Designing a nanobody for an acidic site on an HTH iclR-type protein

How can a binder grip a surface crowded with negative charge? This site, on an HTH iclR-type domain-containing protein from Halobacteria, mixes aspartates and glutamates with a few nonpolar side chains. Carboxylates that lose their surrounding water need new partners, such as positive charges or hydrogen bond donors. Every structure and binding outcome here is computed, and none has been checked by experiment.

Target sequence: MSETARQLSPCTRAQRDDELGCNPGQIIELLSDDDARAVFLSADEPTTVRELAAEHDLPLSTAYRKVDRLHESGLLTNLNRQSGETPAIYVRSADHVSVTYDEPIRIECVRNGKTLYCEH

Starting nanobody: QVQLVESGGGLVQAGGSLRLSCAASGITVSKYTMAWYRQDPGKQRALVARILIKGGADYDDSVKGRFTISRDNAKNTVHLQMNSLKPEDTAVYYCNAQNYRLGLNYWGQGTQVTVSS

The two are predicted to dock like this:
Amino acid sequence: MSETARQLSPCTRAQRDDELGCNPGQIIELLSDDDARAVFLSADEPTTVRELAAEHDLPLSTAYRKVDRLHESGLLTNLNRQSGETPAIYVRSADHVSVTYDEPIRIECVRNGKTLYCEH
Amino acid sequence: QVQLVESGGGLVQAGGSLRLSCAASGITVSKYTMAWYRQDPGKQRALVARILIKGGADYDDSVKGRFTISRDNAKNTVHLQMNSLKPEDTAVYYCNAQNYRLGLNYWGQGTQVTVSS
């Protein structure tokens, strides 16, 4: 792709075509879910829902639901959405995720040495 | 310098088989999503088969059960085994290497596959 590199929104920022606020509670809930957390952690390389389901011995429908929630929360990025190719390819949006329990609660996401935040 | 060099194309009768090979230099195929695309005249390239870094393979519905993508890390090559070929499979086939994390995308020059009835 000769275009400007796609802006990836680590964990909490919406892409340009969505107005999404970050949701620290949703992120914490997802990462406390054993299956969702395992899916997130294993998506360190581009992968599909089918590959994740097999890797984690999940029913395919369950894997779709976990991936959909992780993608909606910003924790997974769909890498081939613009091409229209199937199946969708996902990768986690952050190399590291940190939670600070303070007022407000703050999520830090690190991707390629850049830190982004989700507060409130 | 990165090069992807396809080979194994040619003319074959319907029902026959071909094995396409993609020799890579300048990259390690195990660190890339490797794929075969086809291009018909006047059309955009379309995905035929893809093998993910983690090893999962995806296929276009029209080739499932007939084509198999594989990766040989020792030889740094990717293959497309094409069985039960049909005239509709006639196209130029391109090897593709993509690293989504680094934003890298490389293409070969293509190899012609022609399936006669």

Residues are numbered sequentially along each chain, without an antibody scheme. Changes are always in the nanobody, and each mutant is built on and compared with the current lead, initially the starting design. In that design, CDR2 and CDR3 flank the target's loop from Asp44 to Thr47, while the binder's Tyr37 and Arg50 hold the target's Glu85.

What happens with I53H in CDR2 and R101Y in CDR3?

Prediction: The mutant scores far below the current lead. Ile53 originally rests against the target's Glu45, and Arg101 hydrogen bonds to the backbone of its Asp44. With rings at both positions, no reliable binding arrangement emerges, and either change could be responsible.

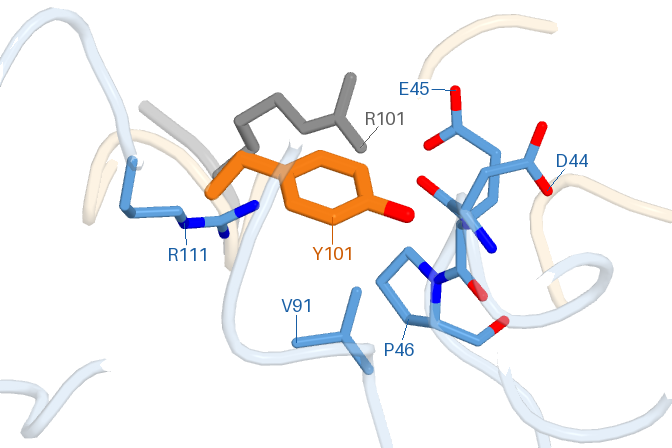
R101Y is overlaid on the earlier pose near target Asp44, Glu45 and Arg111, with the old side chain gray, the new one orange and the target blue. These views use one predicted model apiece and draw its polar contacts as dashes; the description keeps to bonds found in a majority of the models.

How do I53T and A57T, both in CDR2, fare?

Prediction: Affinity is predicted to be much lower. Threonine shortens the side chain lying against the target's Glu45, while Ala57 has no lasting contact to lose. The complex becomes uncertain, for reasons the contacts leave open.

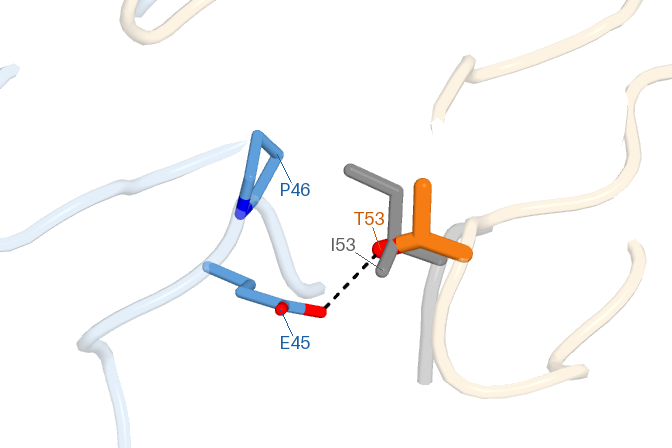
I53T is shown beside target Glu45 and Pro46.

What follows from R50Q and K54T in CDR2?

Prediction: This mutant is expected to be a far weaker binder. Arg50 and Lys54 form salt bridges with the target's Glu85 and Glu55, respectively. Neutral replacements cannot supply that attraction, which may be why no convincing pose appears.

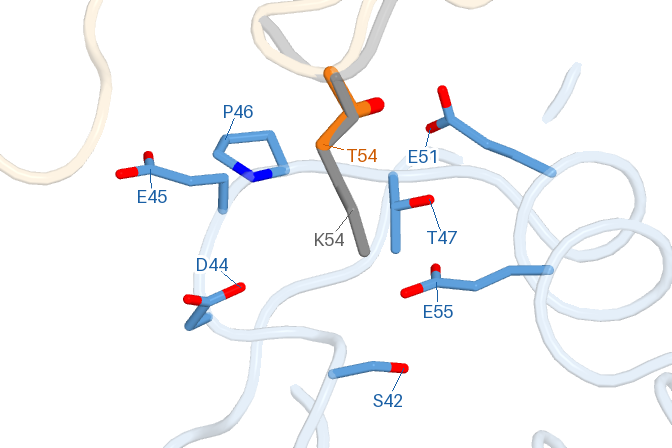
K54T is placed on the earlier pose near target Ser42, Glu45 and Glu55.

What about K54R with R101Y?

Prediction: The pair is expected to hurt. Arginine retains the charge of Lys54 but alters the shape of a tip that meets the target's Glu55 and Ser42 backbone. Tyrosine removes the charge at 101. The pose is unresolved, and the effects cannot be separated.

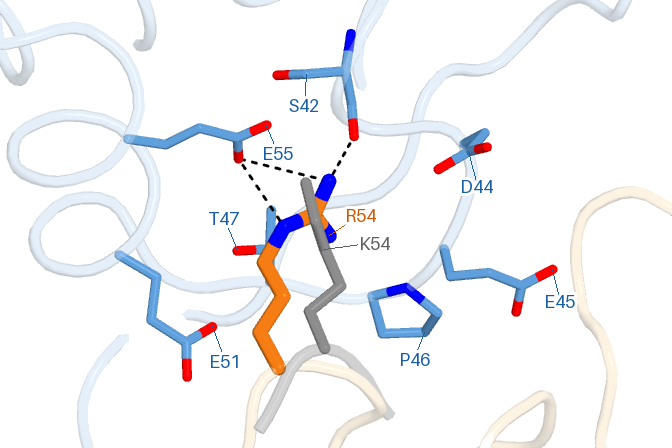
K54R appears with target Ser42, Glu45 and Glu55.

How does the lead respond to L52Q in CDR2 and Y100E in CDR3?

Prediction: Its predicted affinity falls sharply, with no dependable pose. Leu52 sits against the target's Thr47, and Tyr100 covers its Pro46, Leu79 and Ile89. Polar replacements probably suit these surfaces poorly, especially a carboxylate on an already acidic site.

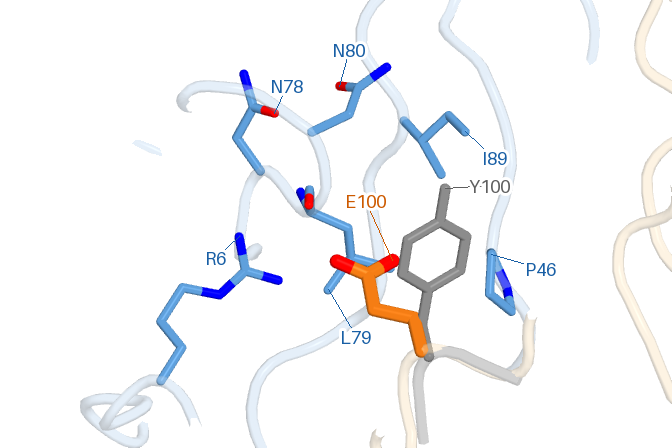
Y100E is overlaid on the earlier pose near target Pro46, Leu79 and Ile89.

What if the same positions take L52P and Y100F?

Prediction: The mutant scores far below the lead and finds no settled orientation. Phenylalanine keeps the ring that covers the target's nonpolar patch, whereas proline shortens side chain 52 and constrains its backbone. Proline is a plausible cause, though the missing hydroxyl may also matter.

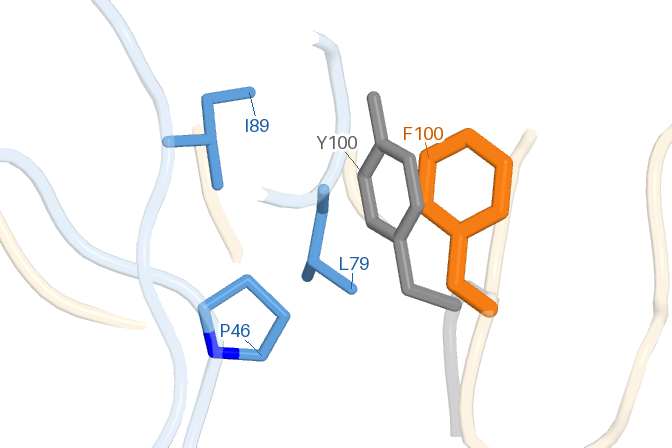
Y100F is placed on the earlier pose beside target Pro46, Leu79 and Ile89.

What do G56A in CDR2 and R101S in CDR3 do?

Prediction: Affinity is predicted to be much higher, and this mutant becomes the current lead. Ala56 keeps glycine's backbone hydrogen bond to the target's Glu51. Ser101 trades arginine's bond to the target's Asp44 for backbone and side-chain bonds to Glu45, and removes a positive charge near the target's Arg111.

The pose shifts too. Leu52 gains packing against the target's Pro46 and Ile89, and Asp58 bonds to its Asn80, while Tyr37 and Arg50 release its Glu85. Better pairing and less repulsion may contribute, but neither change is tested alone.

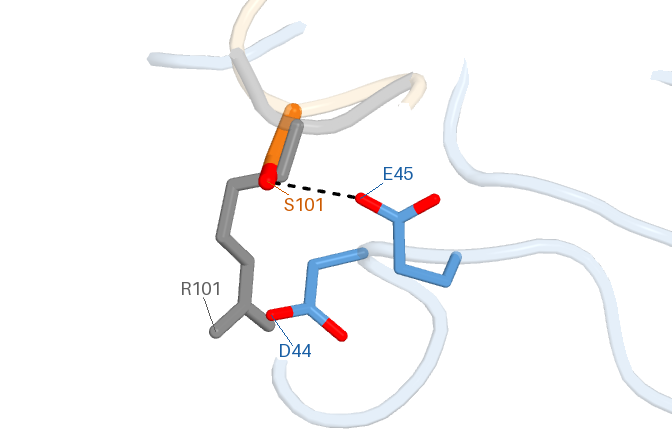
R101S is shown near target Asp44 and Glu45, with the old binder laid onto the new pose.

How do K54S and G55H in CDR2 compare with this lead?

Prediction: They are expected to hurt greatly. Lys54 lies along the target's Glu51 and pairs with its Glu55, while Gly55 grazes Glu51. Losing the salt bridge or crowding the neighboring position could explain the absence of a credible pose.

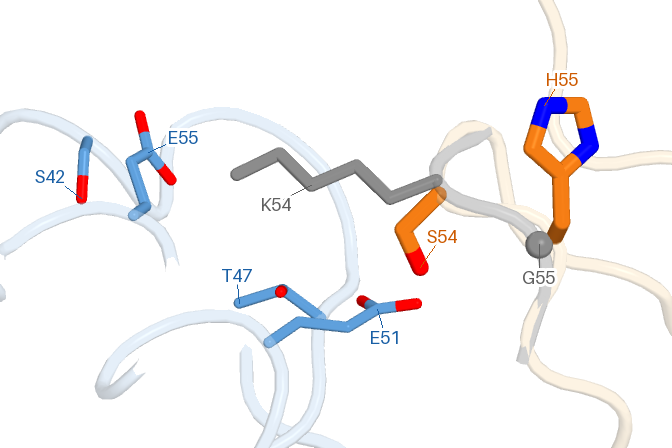
K54S and G55H are overlaid on the earlier pose near target Glu51 and Glu55.

What is the effect of N99S in CDR3?

Prediction: The change is expected to help, and it joins the current lead. Asn99 only brushes the target's Glu45, but Ser99 hydrogen bonds to it, suggesting that the short hydroxyl side chain is better placed. Gly55 also gains a backbone bond to the target's Glu51, while Asp58 loses its bond to Asn80.

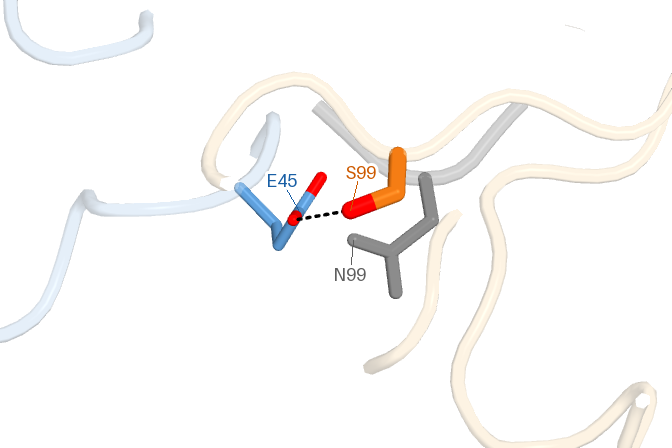
N99S is shown beside target Glu45.

What comes of T33L in CDR1 with Y100P in CDR3?

Prediction: A much weaker binder is expected, with no clear pose. Thr33 lies at the edge of the target's Glu45 and Pro46. Tyr100 now covers the target's Pro46, Leu79 and Val91 and bonds to Glu45 through its backbone. Proline lacks both the aromatic ring and the backbone NH, a likely cost, though leucine may also crowd the interface.

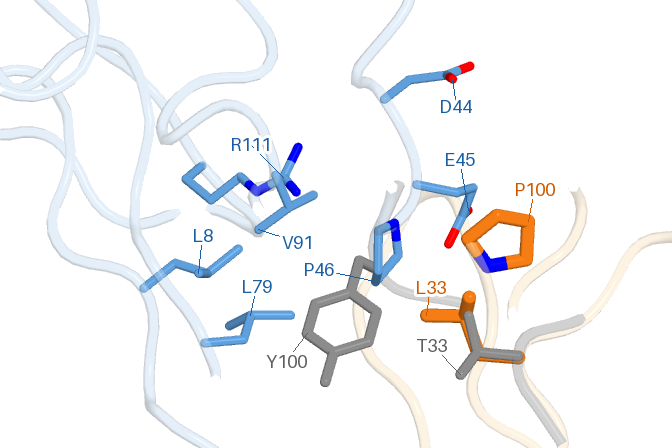
Y100P and T33L are placed on the earlier pose near target Glu45, Pro46, Leu79 and Val91.

How do G55K and A56K in CDR2 perform?

Prediction: The mutant scores far below the lead, and its placement is uncertain. Both original residues bond to the target's Glu51 through their backbones. Lysines complement its charge, but their bulk may disturb this close approach.

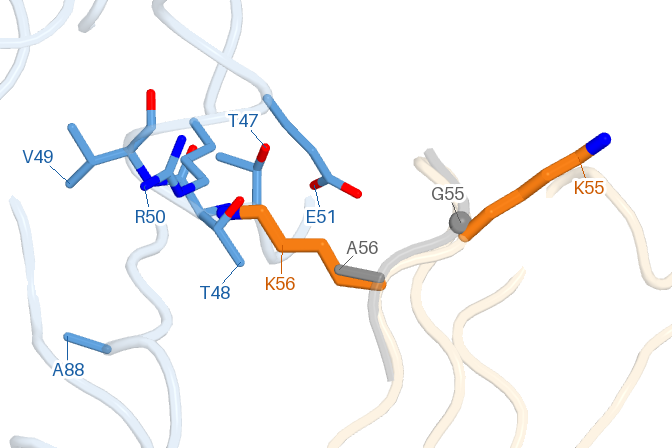
G55K and A56K are overlaid on the earlier pose near target Thr47 and Glu51.

What does G103K in CDR3 do?

Prediction: Predicted affinity stays about the same, so the lead stands. Gly103 hardly reaches the target's Asn112. Lysine rests against it and forms a salt bridge with the target's Asp95, but also approaches its Arg111. Repulsion or the cost of ordering a flexible side chain may offset the gain.

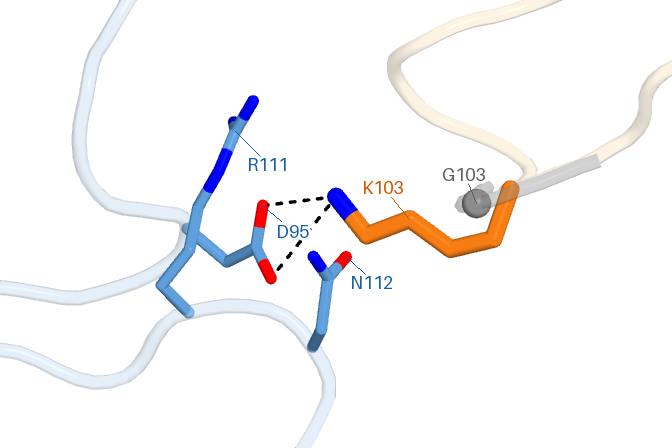
G103K appears with target Asp95, Arg111 and Asn112.

And G103K together with A57T?

Prediction: The mutant scores level with the lead, and neither change is kept. Thr57, like alanine, makes no lasting contact. Lys103 again meets the target's Asp95 and Asn112, this time without the close approach to Arg111, so repulsion alone seems an incomplete explanation.

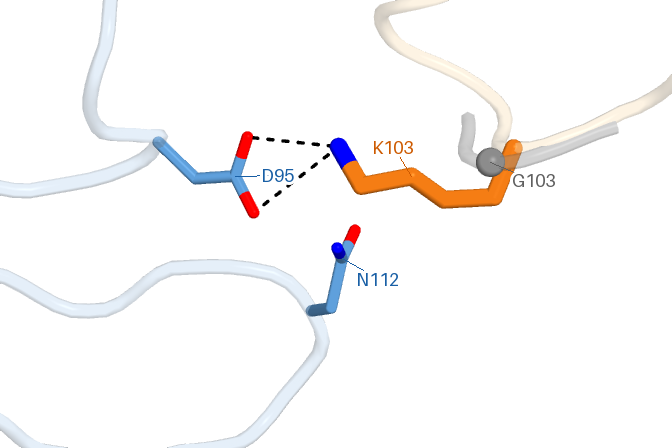
G103K is shown beside target Asp95 and Asn112.

How does S101Y fare alone?

Prediction: Predicted affinity is lower. Tyrosine lies against the target's Asp44 and Asp95 and keeps the backbone bond to Glu45, but serine's side-chain bond disappears, as does the bond from Gly55 to the target's Glu51. A small, well-placed donor appears more valuable here than added surface.

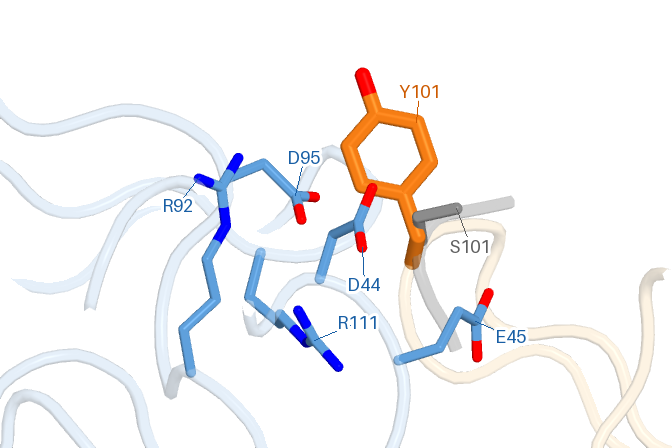
S101Y appears with target Asp44, Glu45 and Asp95.

What happens with I53L and G103L?

Prediction: The mutant is expected to be a weaker binder. Leu53 preserves packing on the target's Glu45, and Leu103 adds packing on its Asn112. Arg50 and Tyr100 gain hydrogen bonds, while Gly55 loses its bond to the target's Glu51. That loss may matter, but the contacts do not settle the cause.

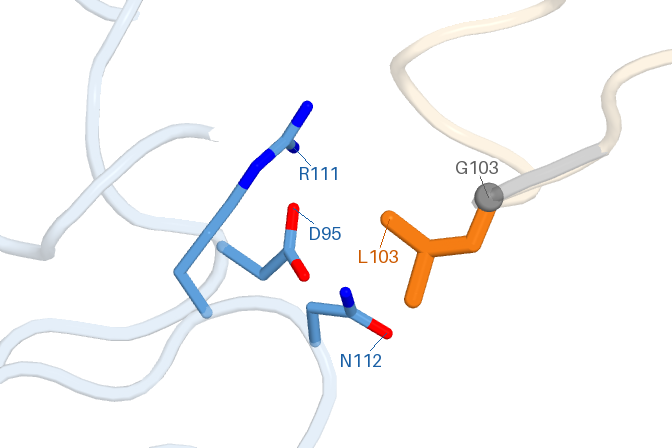
G103L is shown near target Asp95, Arg111 and Asn112.

What about S101Y with L102G in CDR3?

Prediction: These changes are expected to hurt badly, leaving no trustworthy pose. Leu102 only skims the target's Glu45 and Asn112, yet the drop exceeds that from S101Y alone. Leucine may help maintain the loop's shape, which glycine would loosen.

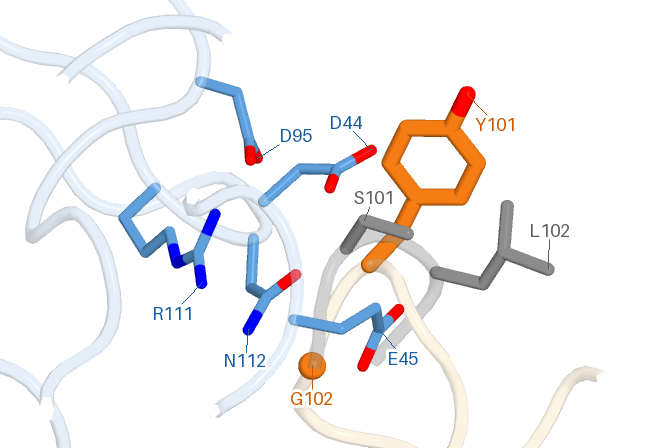
S101Y and L102G are overlaid on the earlier pose near target Asp44, Glu45 and Asn112.

What results from I53N and G55R?

Prediction: The mutant scores far below the lead. Asn53 retains only faint contact with the target's Glu45 and Pro46. Arg55 gives up glycine's backbone bond to the target's Glu51 and forms no salt bridge in return. Either loss could contribute.

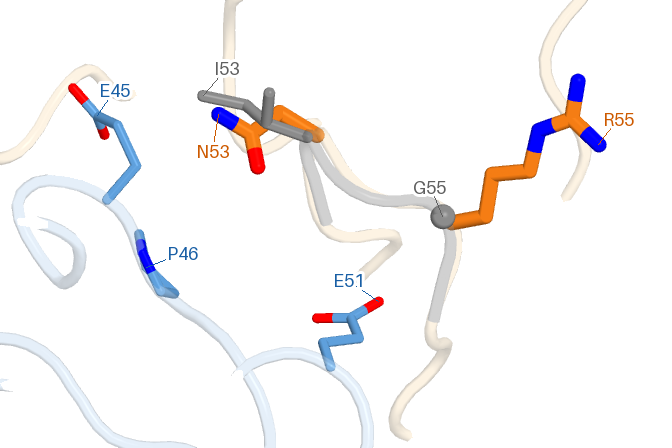
I53N and G55R appear with target Glu45, Pro46 and Glu51.

How does I53T fare alone?

Prediction: Little change in affinity is expected, and the lead stands. Threonine, branched like isoleucine, still rests against the target's Glu45. Its earlier poor showing with A57T may reflect that combination or the different parent design.

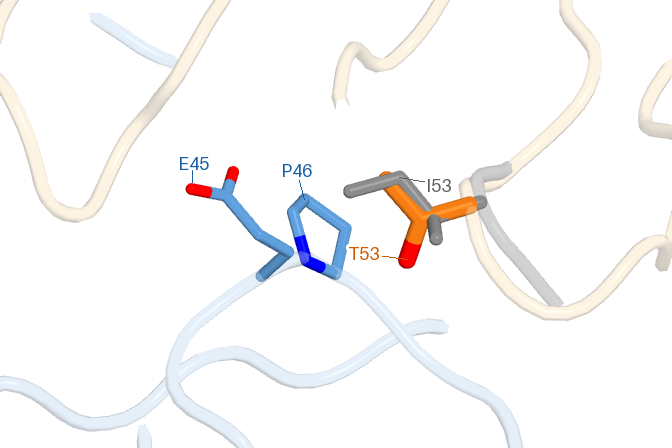
I53T is shown next to target Glu45 and Pro46.

The best design carries G56A, N99S and R101S. It scores far above the start, with moderate confidence in its predicted interface.

Final nanobody: QVQLVESGGGLVQAGGSLRLSCAASGITVSKYTMAWYRQDPGKQRALVARILIKGAADYDDSVKGRFTISRDNAKNTVHLQMNSLKPEDTAVYYCNAQSYSLGLNYWGQGTQVTVSS

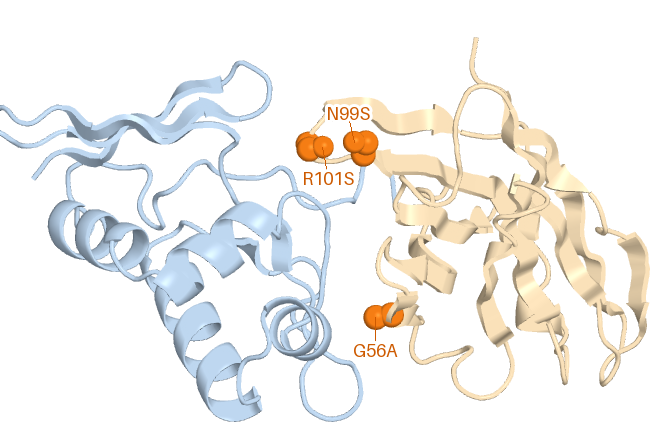
The final complex shows the target in pale blue, the binder in pale orange and the changed side chains as orange spheres.

The predictions favor short hydrogen bond donors around the target's Glu45, supplied by binder Ser99 and Ser101 and the backbone of Tyr100. They favor keeping small residues at binder positions 55 and 56, whose backbones meet the target's Glu51, and Lys54 opposite its Glu55. Binder Leu52 and Tyr100 together cover the target's Pro46, Thr47, Leu79, Ile89 and Val91, while position 53 accepts isoleucine or threonine. The evidence for retaining positions 52, 54, 55 and 100 comes from paired changes and is therefore less direct.

The predictions argue against tyrosine at 101 and, more tentatively, against bulk at 55 and 56, proline at 52 or 100, and glycine at 102. Extra positive charge brings no predicted gain in these mutants, so the favored approach to this acidic site is a close fit with well-placed donors.